Lecture notes: designing a minibinder against ribosome-binding factor A

Target, ribosome-binding factor A from Synergistota (possibly one domain of it): MATYRIDRINKEFLRLISEMLQTRIKRAEAAEAVLTRVSVSRDLSYAKVFYTLIDQDGREKVQAVLDSAAGPLRSMLGKEMHLRTIPELHFCYDDSENKARAMDELLDRVAELDARQKAERDARQ
Starting binder, 66 residues: DIEAEIKSKLIEFLEQSGDKERARKIIKKLKRYSPKLYEELYEIFEEAEDDFDEETIQRLKKKIKQ

Predicted structure:
Amino acid sequence: MATYRIDRINKEFLRLISEMLQTRIKRAEAAEAVLTRVSVSRDLSYAKVFYTLIDQDGREKVQAVLDSAAGPLRSMLGKEMHLRTIPELHFCYDDSENKARAMDELLDRVAELDARQKAERDARQ
Amino acid sequence: DIEAEIKSKLIEFLEQSGDKERARKIIKKLKRYSPKLYEELYEIFEEAEDDFDEETIQRLKKKIKQ
Repeated sequence: MATYRIDRINKEFLRLISEMLQTRIKRAEAAEAVLTRVSVSRDLSYAKVFYTLIDQDGREKVQAVLDSAAGPLRSMLGKEMHLRTIPELHFCYDDSENKARAMDELLDRVAELDARQKAERDARQ
Repeated sequence: DIEAEIKSKLIEFLEQSGDKERARKIIKKLKRYSPKLYEELYEIFEEAEDDFDEETIQRLKKKIKQ
């Protein structure tokens, strides 16, 4: 039940913030960011806004422009959504595939070591 | 140290997590490789049930750092 409502808010924020970045933020760097997902806290105190880049050059500049736009974007959200509480926006570079891959590779290595040790014990029987 | 490396990479993964199905899968894998850490995180995960949201992620990260 609660997951369904938060999922709707996440999708609405993603749509609105993407539109506002494209139409209202007049900085070239903001146009280079592609928003991938939004994750809003349950009490609406903050929202992580994840983005990726078409061109990796200038990541630091894009991050700085997005950080400076967070306040204005939050204000625009307040006018559009009629929420009692409008979350603070935290822009995060989306590195999730790399982090998930690293975790999977680590667990695969541990599984291989465990399987080898088990095979060695069984062979001594 | 394998457990320290698992904790470190799990925190890095959770900081980027917005995909609750992937997070659920990773946490369930811990049962085999770090049963004590899994037990500590499992309670938080079960309280969330189908609500794997940002607050649940922050609680998981806090538990791991203890």

The target is a bacterial protein that helps the small ribosomal subunit mature. Structures and outcomes here all come from computer models; no experiment has tested any of them.

The target site has two parts. One is a helical stretch from S96 to D114, where M103, L106, L107, V110 and A111 offer a greasy surface among the charged residues K99, D104, D108 and R109. The other is a more polar patch of strands and loops, including R37, S39, R42, Y46 and K48. In the starting model, binder helix 1 lies against the helical stretch through I6, K9 and F13, and its Q16 reaches R37 and D95. Binder helix 2 adds R22, I26, K29 and Y33. The loop residues D51 and D53, with E54 and E55 at the start of helix 4, face T3 and the polar patch. Each mutant below is compared with the baseline, the best design so far.

1. The first mutant carries D50G + D51Y + K61I. The modelled interaction gets stronger, and this mutant becomes the baseline. In the loop, D51 hydrogen-bonds to target T3 and packs against it; Y51 gives up the hydrogen bond but packs on both T3 and R42. D50 only grazes T3, and G50 has no steady contact. Position 61, in helix 4, has none before or after. The broader tyrosine surface may help, but the substitutions are not separated.

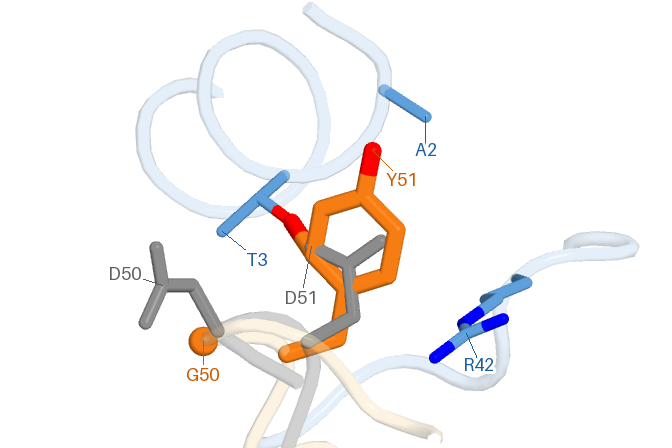
D50G and D51Y beside target residues A2, T3 and R42; old side chains are gray, new ones orange and target residues blue. These views use one predicted model apiece and draw its polar contacts as dashes; a bond that most other predictions lack is treated as absent in the text.

2. Next come L10K + E15V + E54M. The modelled interaction gets much weaker, and the baseline stays. The model finds no trustworthy placement, so only the old contacts can be read. In helix 1, L10 packs on M103 and the backbone of E15 hydrogen-bonds to K48. In helix 4, E54 hydrogen-bonds to S39 and Y46 and forms a salt bridge with K48. Uncharged methionine cannot keep that salt bridge, which is probably part of the cost.

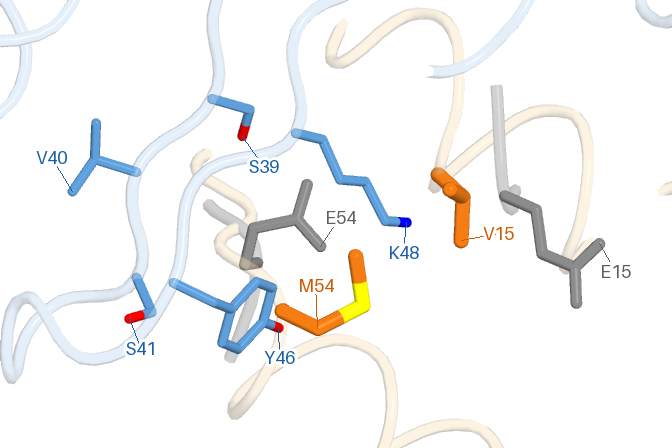
E15V and E54M, laid onto the earlier design's pose, near target residues S39, V40, S41, Y46 and K48.

3. This mutant combines I6M + K29H + Y33V. Again the modelled interaction gets much weaker, and the baseline is kept. In the baseline, I6 in helix 1 packs on L106 and L107. In helix 2, K29 pairs with D104 and D108 while Y33 packs on V110 and A111. No reliable pose shows what replaces these contacts. Histidine, mostly uncharged at neutral pH, is likely a poorer partner for the two aspartates.

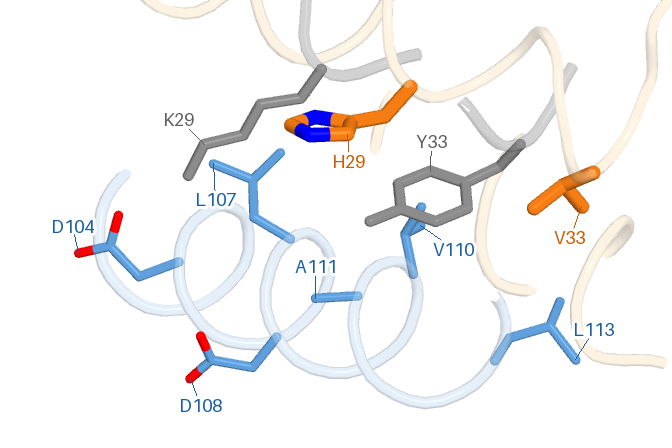
K29H and Y33V near target residues D104, L107, D108, V110, A111 and L113.

4. Here the substitutions are F13G + Q16R + D53N. The result is a much weaker modelled interaction, with the baseline unchanged and the pose uncertain. F13 in helix 1 covers K99 and A100. Nearby, the side chain of Q16 hydrogen-bonds to the backbone of Y93, D95 and S96, while its own backbone bonds to R37. D53, in the loop, forms a salt bridge with R42. Glycine has no side chain to cover K99 and A100, which may contribute.

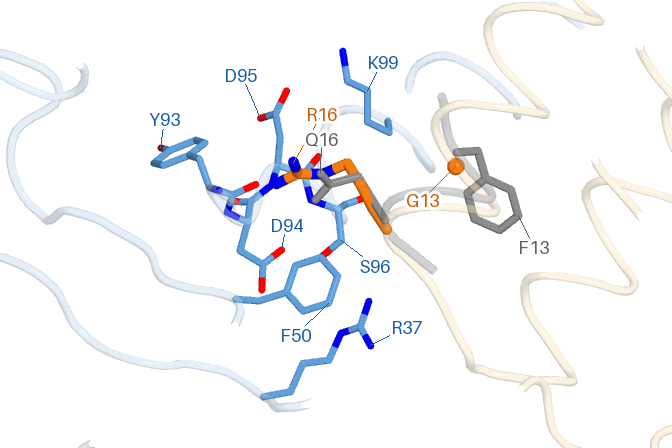
F13G and Q16R, laid onto the earlier design's pose, near target residues R37, F50, Y93, D94, D95, S96 and K99.

5. The next mutant has S17G + K29R + Y33I. The modelled interaction stays about the same, so the baseline stands. R29 keeps the salt bridges to D104 and D108 and the packing on L107, as expected when one positive side chain replaces another. I33 packs on L107 and V110 but leaves A111. In the loop after helix 1, G17 loses the backbone hydrogen bond to R37. Elsewhere, binder R22 loses its salt bridge with D104. Gains and losses may offset each other.

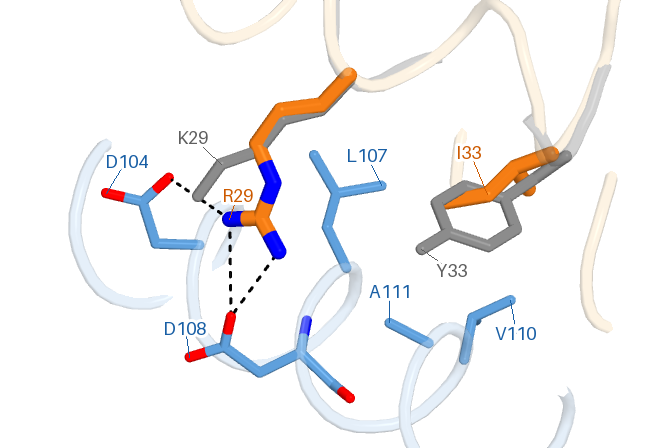
K29R and Y33I near target residues D104, L107, D108, V110 and A111.

6. Helix 2 takes all the changes in R22F + I26Q + Y33W. The modelled interaction gets much weaker, and the baseline holds. R22 forms salt bridges with E97 and D104, I26 packs on M103 and D104, and Y33 packs on V110 and A111; the mutant's own contacts cannot be trusted. Phenylalanine has no charge to offer E97 or D104, a plausible part of the loss.

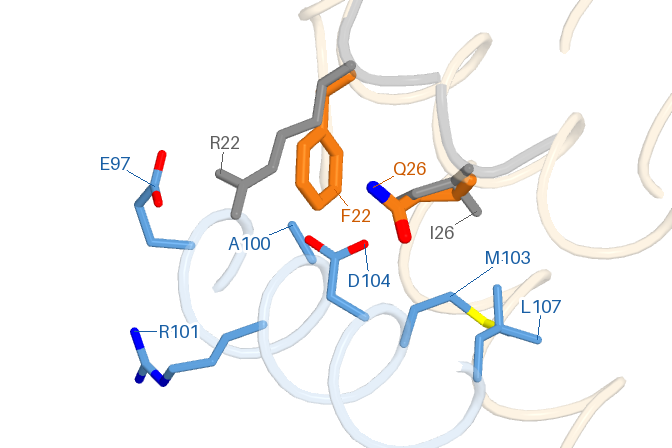
R22F and I26Q, laid onto the earlier design's pose, near target residues E97, A100, R101, M103, D104 and L107.

7. Q16A + R22L + D53Y follow. The modelled interaction gets weaker, though here the pose is readable, and the baseline remains. A16 keeps only packing on D95, losing the hydrogen bonds to R37, Y93, D95 and S96. L22 packs on S96, E97 and A100 without salt bridges. Y53 leaves R42 and packs on the target's own I6. Binder I6 gains packing on M103. The new packing probably does not repay the lost polar contacts.

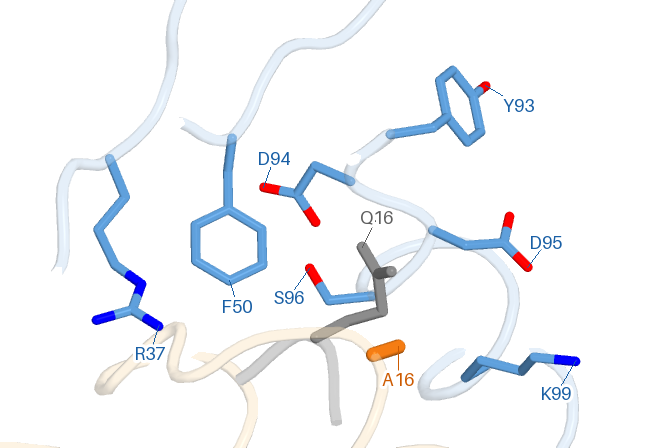
Q16A near target residues R37, F50, Y93, D94, D95, S96 and K99.

8. This mutant carries F13M + Q16P + G18S. It has a much weaker modelled interaction and no dependable pose, so the baseline stays. F13 and Q16 hold the K99 to A100 surface and the Y93 to S96 stretch described above, whereas G18, in the loop, merely brushes R37. Proline generally fits poorly within a helix, so Q16P may disturb the end of helix 1.

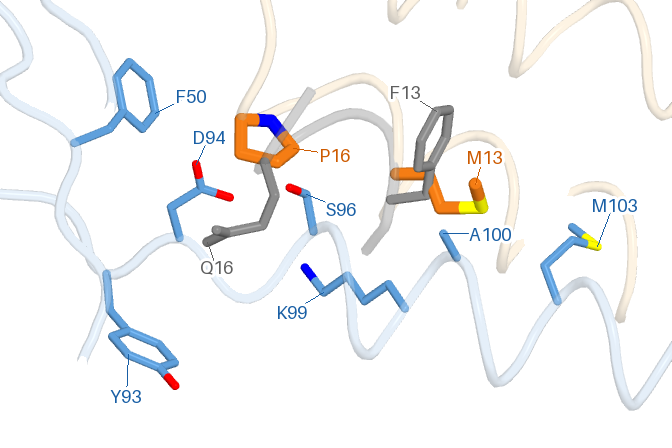
F13M and Q16P near target residues F50, Y93, D94, S96, K99, A100 and M103.

9. Now K9Y + K29A + L30M are tried. The modelled interaction gets much weaker, without a settled pose, and the baseline is retained. K9 in helix 1 packs on L106; in helix 2, K29 pairs with D104 and D108 and L30 packs on L107. Alanine cannot form K29's salt bridges, which likely matters, but the mutant does not isolate it.

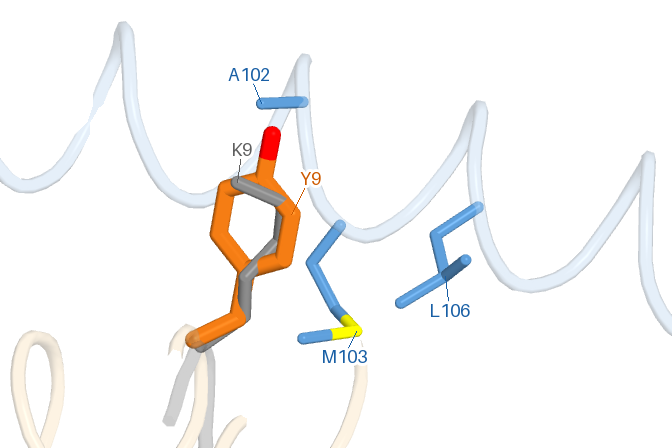
K9Y near target residues A102, M103 and L106.

10. The substitutions E5V + Q16I + R22F come together. Once more the modelled interaction gets much weaker, and the baseline is unchanged. E5 in helix 1 pairs with R109 and packs on L106, Q16 bonds to the Y93 to S96 backbone, and R22 pairs with E97 and D104. The new pose is unreliable. All the replacements are nonpolar, so these polar partners are probably left unsatisfied.

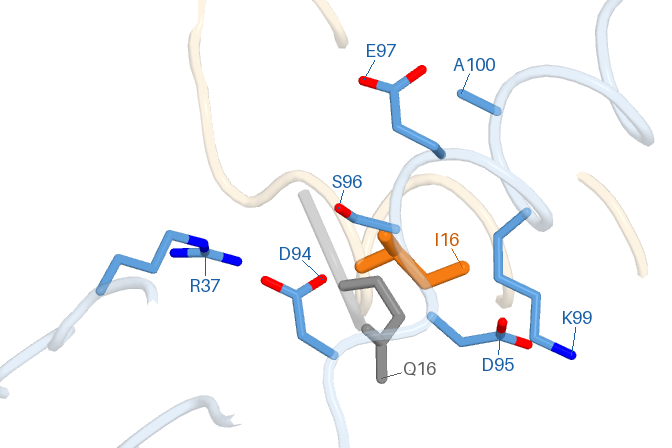
Q16I, laid onto the earlier design's pose, near target residues R37, D94, D95, S96, E97, K99 and A100.

11. This mutant contains K29I + E54D + E55D. Its modelled interaction gets weaker, and the baseline stays. I29 packs on L107 and V110 but loses D104 and D108. D54 keeps K48 and Y46 but drops S39 and S41. D55 trades its salt bridge with R42 for a hydrogen bond to that residue's backbone. Aspartate is shorter than glutamate, which may explain the reduced reach at 54.

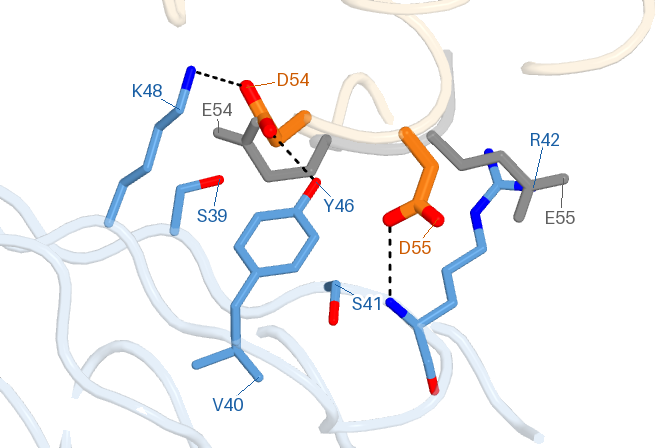
E54D and E55D near target residues S39, V40, S41, R42, Y46 and K48.

12. K9L + E15K + Q58L form the next mutant. The modelled interaction gets much weaker, and the baseline holds. K9 packs on L106, E15 contacts K48 through its backbone, and Q58 in helix 4 scarcely meets Y46 and K48. With no confident new pose, these contacts do not explain so large a drop; leucine beside L106 might even look suitable.

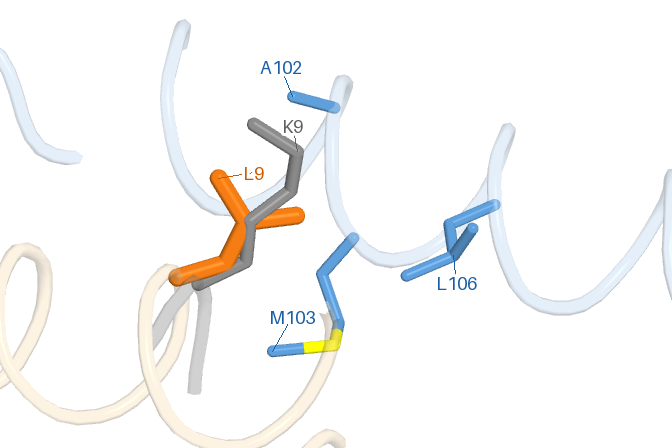
K9L near target residues A102, M103 and L106.

13. F13Y + D19P + K29R are combined here. The modelled interaction gets stronger, and this mutant becomes the new baseline. Y13 still packs on K99 and A100. R29 keeps its salt bridges with D104 and D108 and adds a hydrogen bond to the backbone of D104, perhaps because arginine has more hydrogen-bonding groups than lysine. P19, in the loop, touches nothing steadily. S17 gains K48 and F50, while R22 loses E97 and A100. No single substitution can claim the gain.

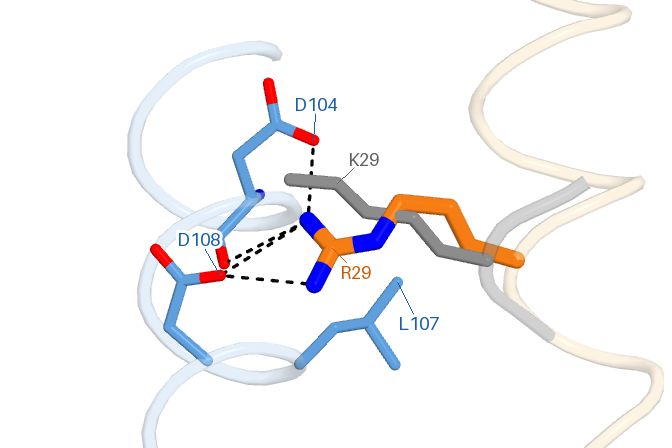
K29R near target residues D104, L107 and D108.

14. The new baseline now receives E5D + Y33E + E54L. The modelled interaction gets weaker, and the baseline stays. D5 still packs on L106 but loses R109. E33 packs on L107 and A111, yet sits near the like-charged D114. L54 packs widely, from S39 to K48, without the hydrogen bonds or salt bridge. R22 regains E97 and A100. Lost charge pairing is a likely cost.

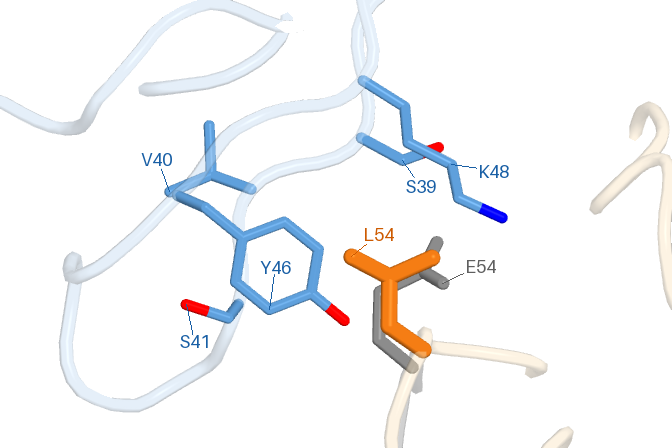
E54L near target residues S39, V40, S41, Y46 and K48.

15. E12H + L30M + D53E make up this mutant. Its modelled interaction gets much weaker, and the baseline is kept. E12 in helix 1 pairs with K99, L30 lightly touches M103 and L107, and D53 pairs with R42. No trustworthy pose emerges. Histidine at 12 probably weakens the pairing with K99, but E53 retains its negative charge, and the contacts do not account for the full drop.

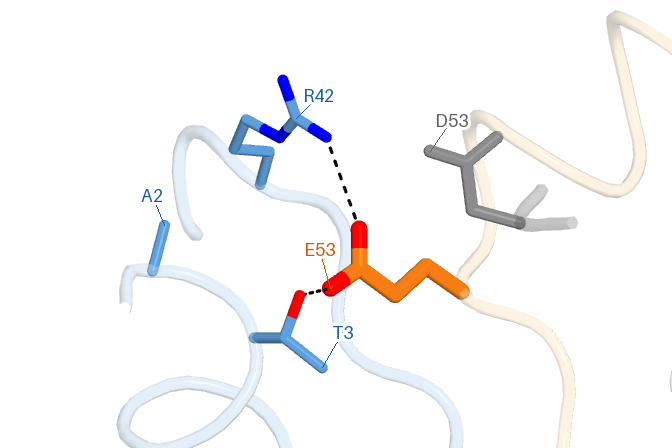
D53E near target residues A2, T3 and R42.

16. This one carries I6K + E15Q + R29S. The modelled interaction gets much weaker, leaving the baseline in place. I6 packs on M103, L106 and L107, and R29 holds D104 and D108; the replacement pose is not reliable. Lysine puts a charge against a greasy surface, and serine brings none to the aspartates, so both are plausible costs.

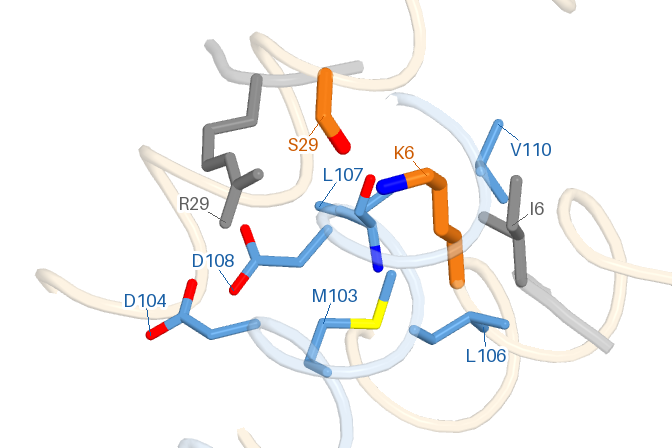
I6K and R29S, laid onto the earlier design's pose, near target residues M103, D104, L106, L107, D108 and V110.

17. The substitutions are L10R + E12D + L30I. The modelled interaction gets much weaker, and the baseline stands. L10 and L30 only skim M103, with L30 also near L107, while E12 pairs with K99. D12 keeps the charge on a shorter side chain. With no sound pose, the modest old contacts do not explain the size of the loss.

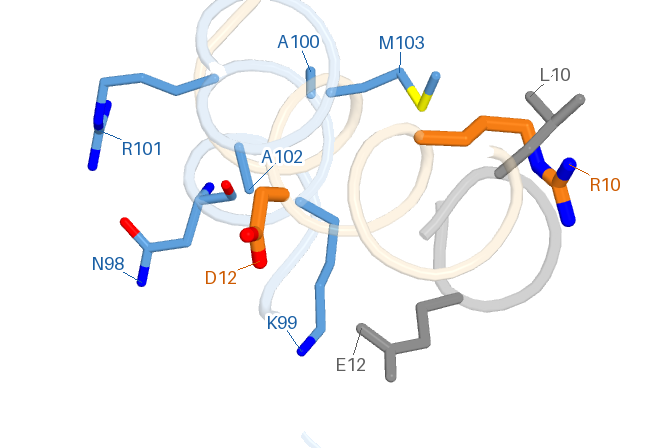
L10R and E12D, laid onto the earlier design's pose, near target residues N98, K99, A100, R101, A102 and M103.

The best design overall is the mutant from paragraph 13, carrying D50G + D51Y + K61I + F13Y + D19P + K29R. Its modelled interaction is much stronger than the starting design's.

Final binder: DIEAEIKSKLIEYLEQSGPKERARKIIKRLKRYSPKLYEELYEIFEEAEGYFDEETIQRLIKKIKQ

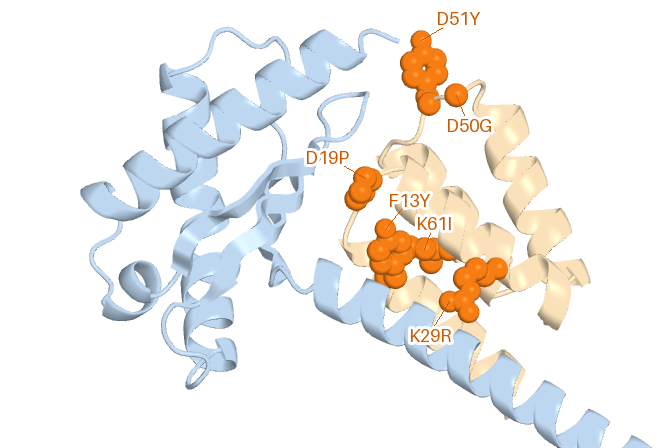
The whole final complex, with the target pale blue, the binder pale orange and the side chains that differ from the start as orange spheres.

What this target wants from a binder

The predictions favor a greasy side chain at position 6, against M103, L106 and L107, though even I6M appears in a much weaker mutant. Position 13 suits an aromatic ring over K99 and A100: tyrosine sits in a stronger mutant, glycine and methionine in weaker ones. At 33, tyrosine remains the safest choice; isoleucine is tolerated in one combination, while valine, tryptophan and glutamate all accompany losses.

Charge should match the target. Position 29 wants a positive side chain for D104 and D108, and arginine serves well. Position 22 also favors arginine, facing D104 and sometimes E97. Negative side chains suit 5 (R109), 12 (K99), 53 (R42) and 54 (K48), and length seems to matter, since aspartate at 5, 12 or 54 and glutamate at 53 all occur in weaker mutants. Glutamine at 16 is worth keeping for its polar contacts; every replacement tried there accompanies a loss.

Avoid trading these polar partners for greasy side chains, or placing charge on the greasy surface. Some lessons stay open: changes at 9, 10, 15 and 30 always coincide with large predicted losses, but never alone, and Y51 is not among the main contacts of the final model. Testing substitutions singly would show which ones matter.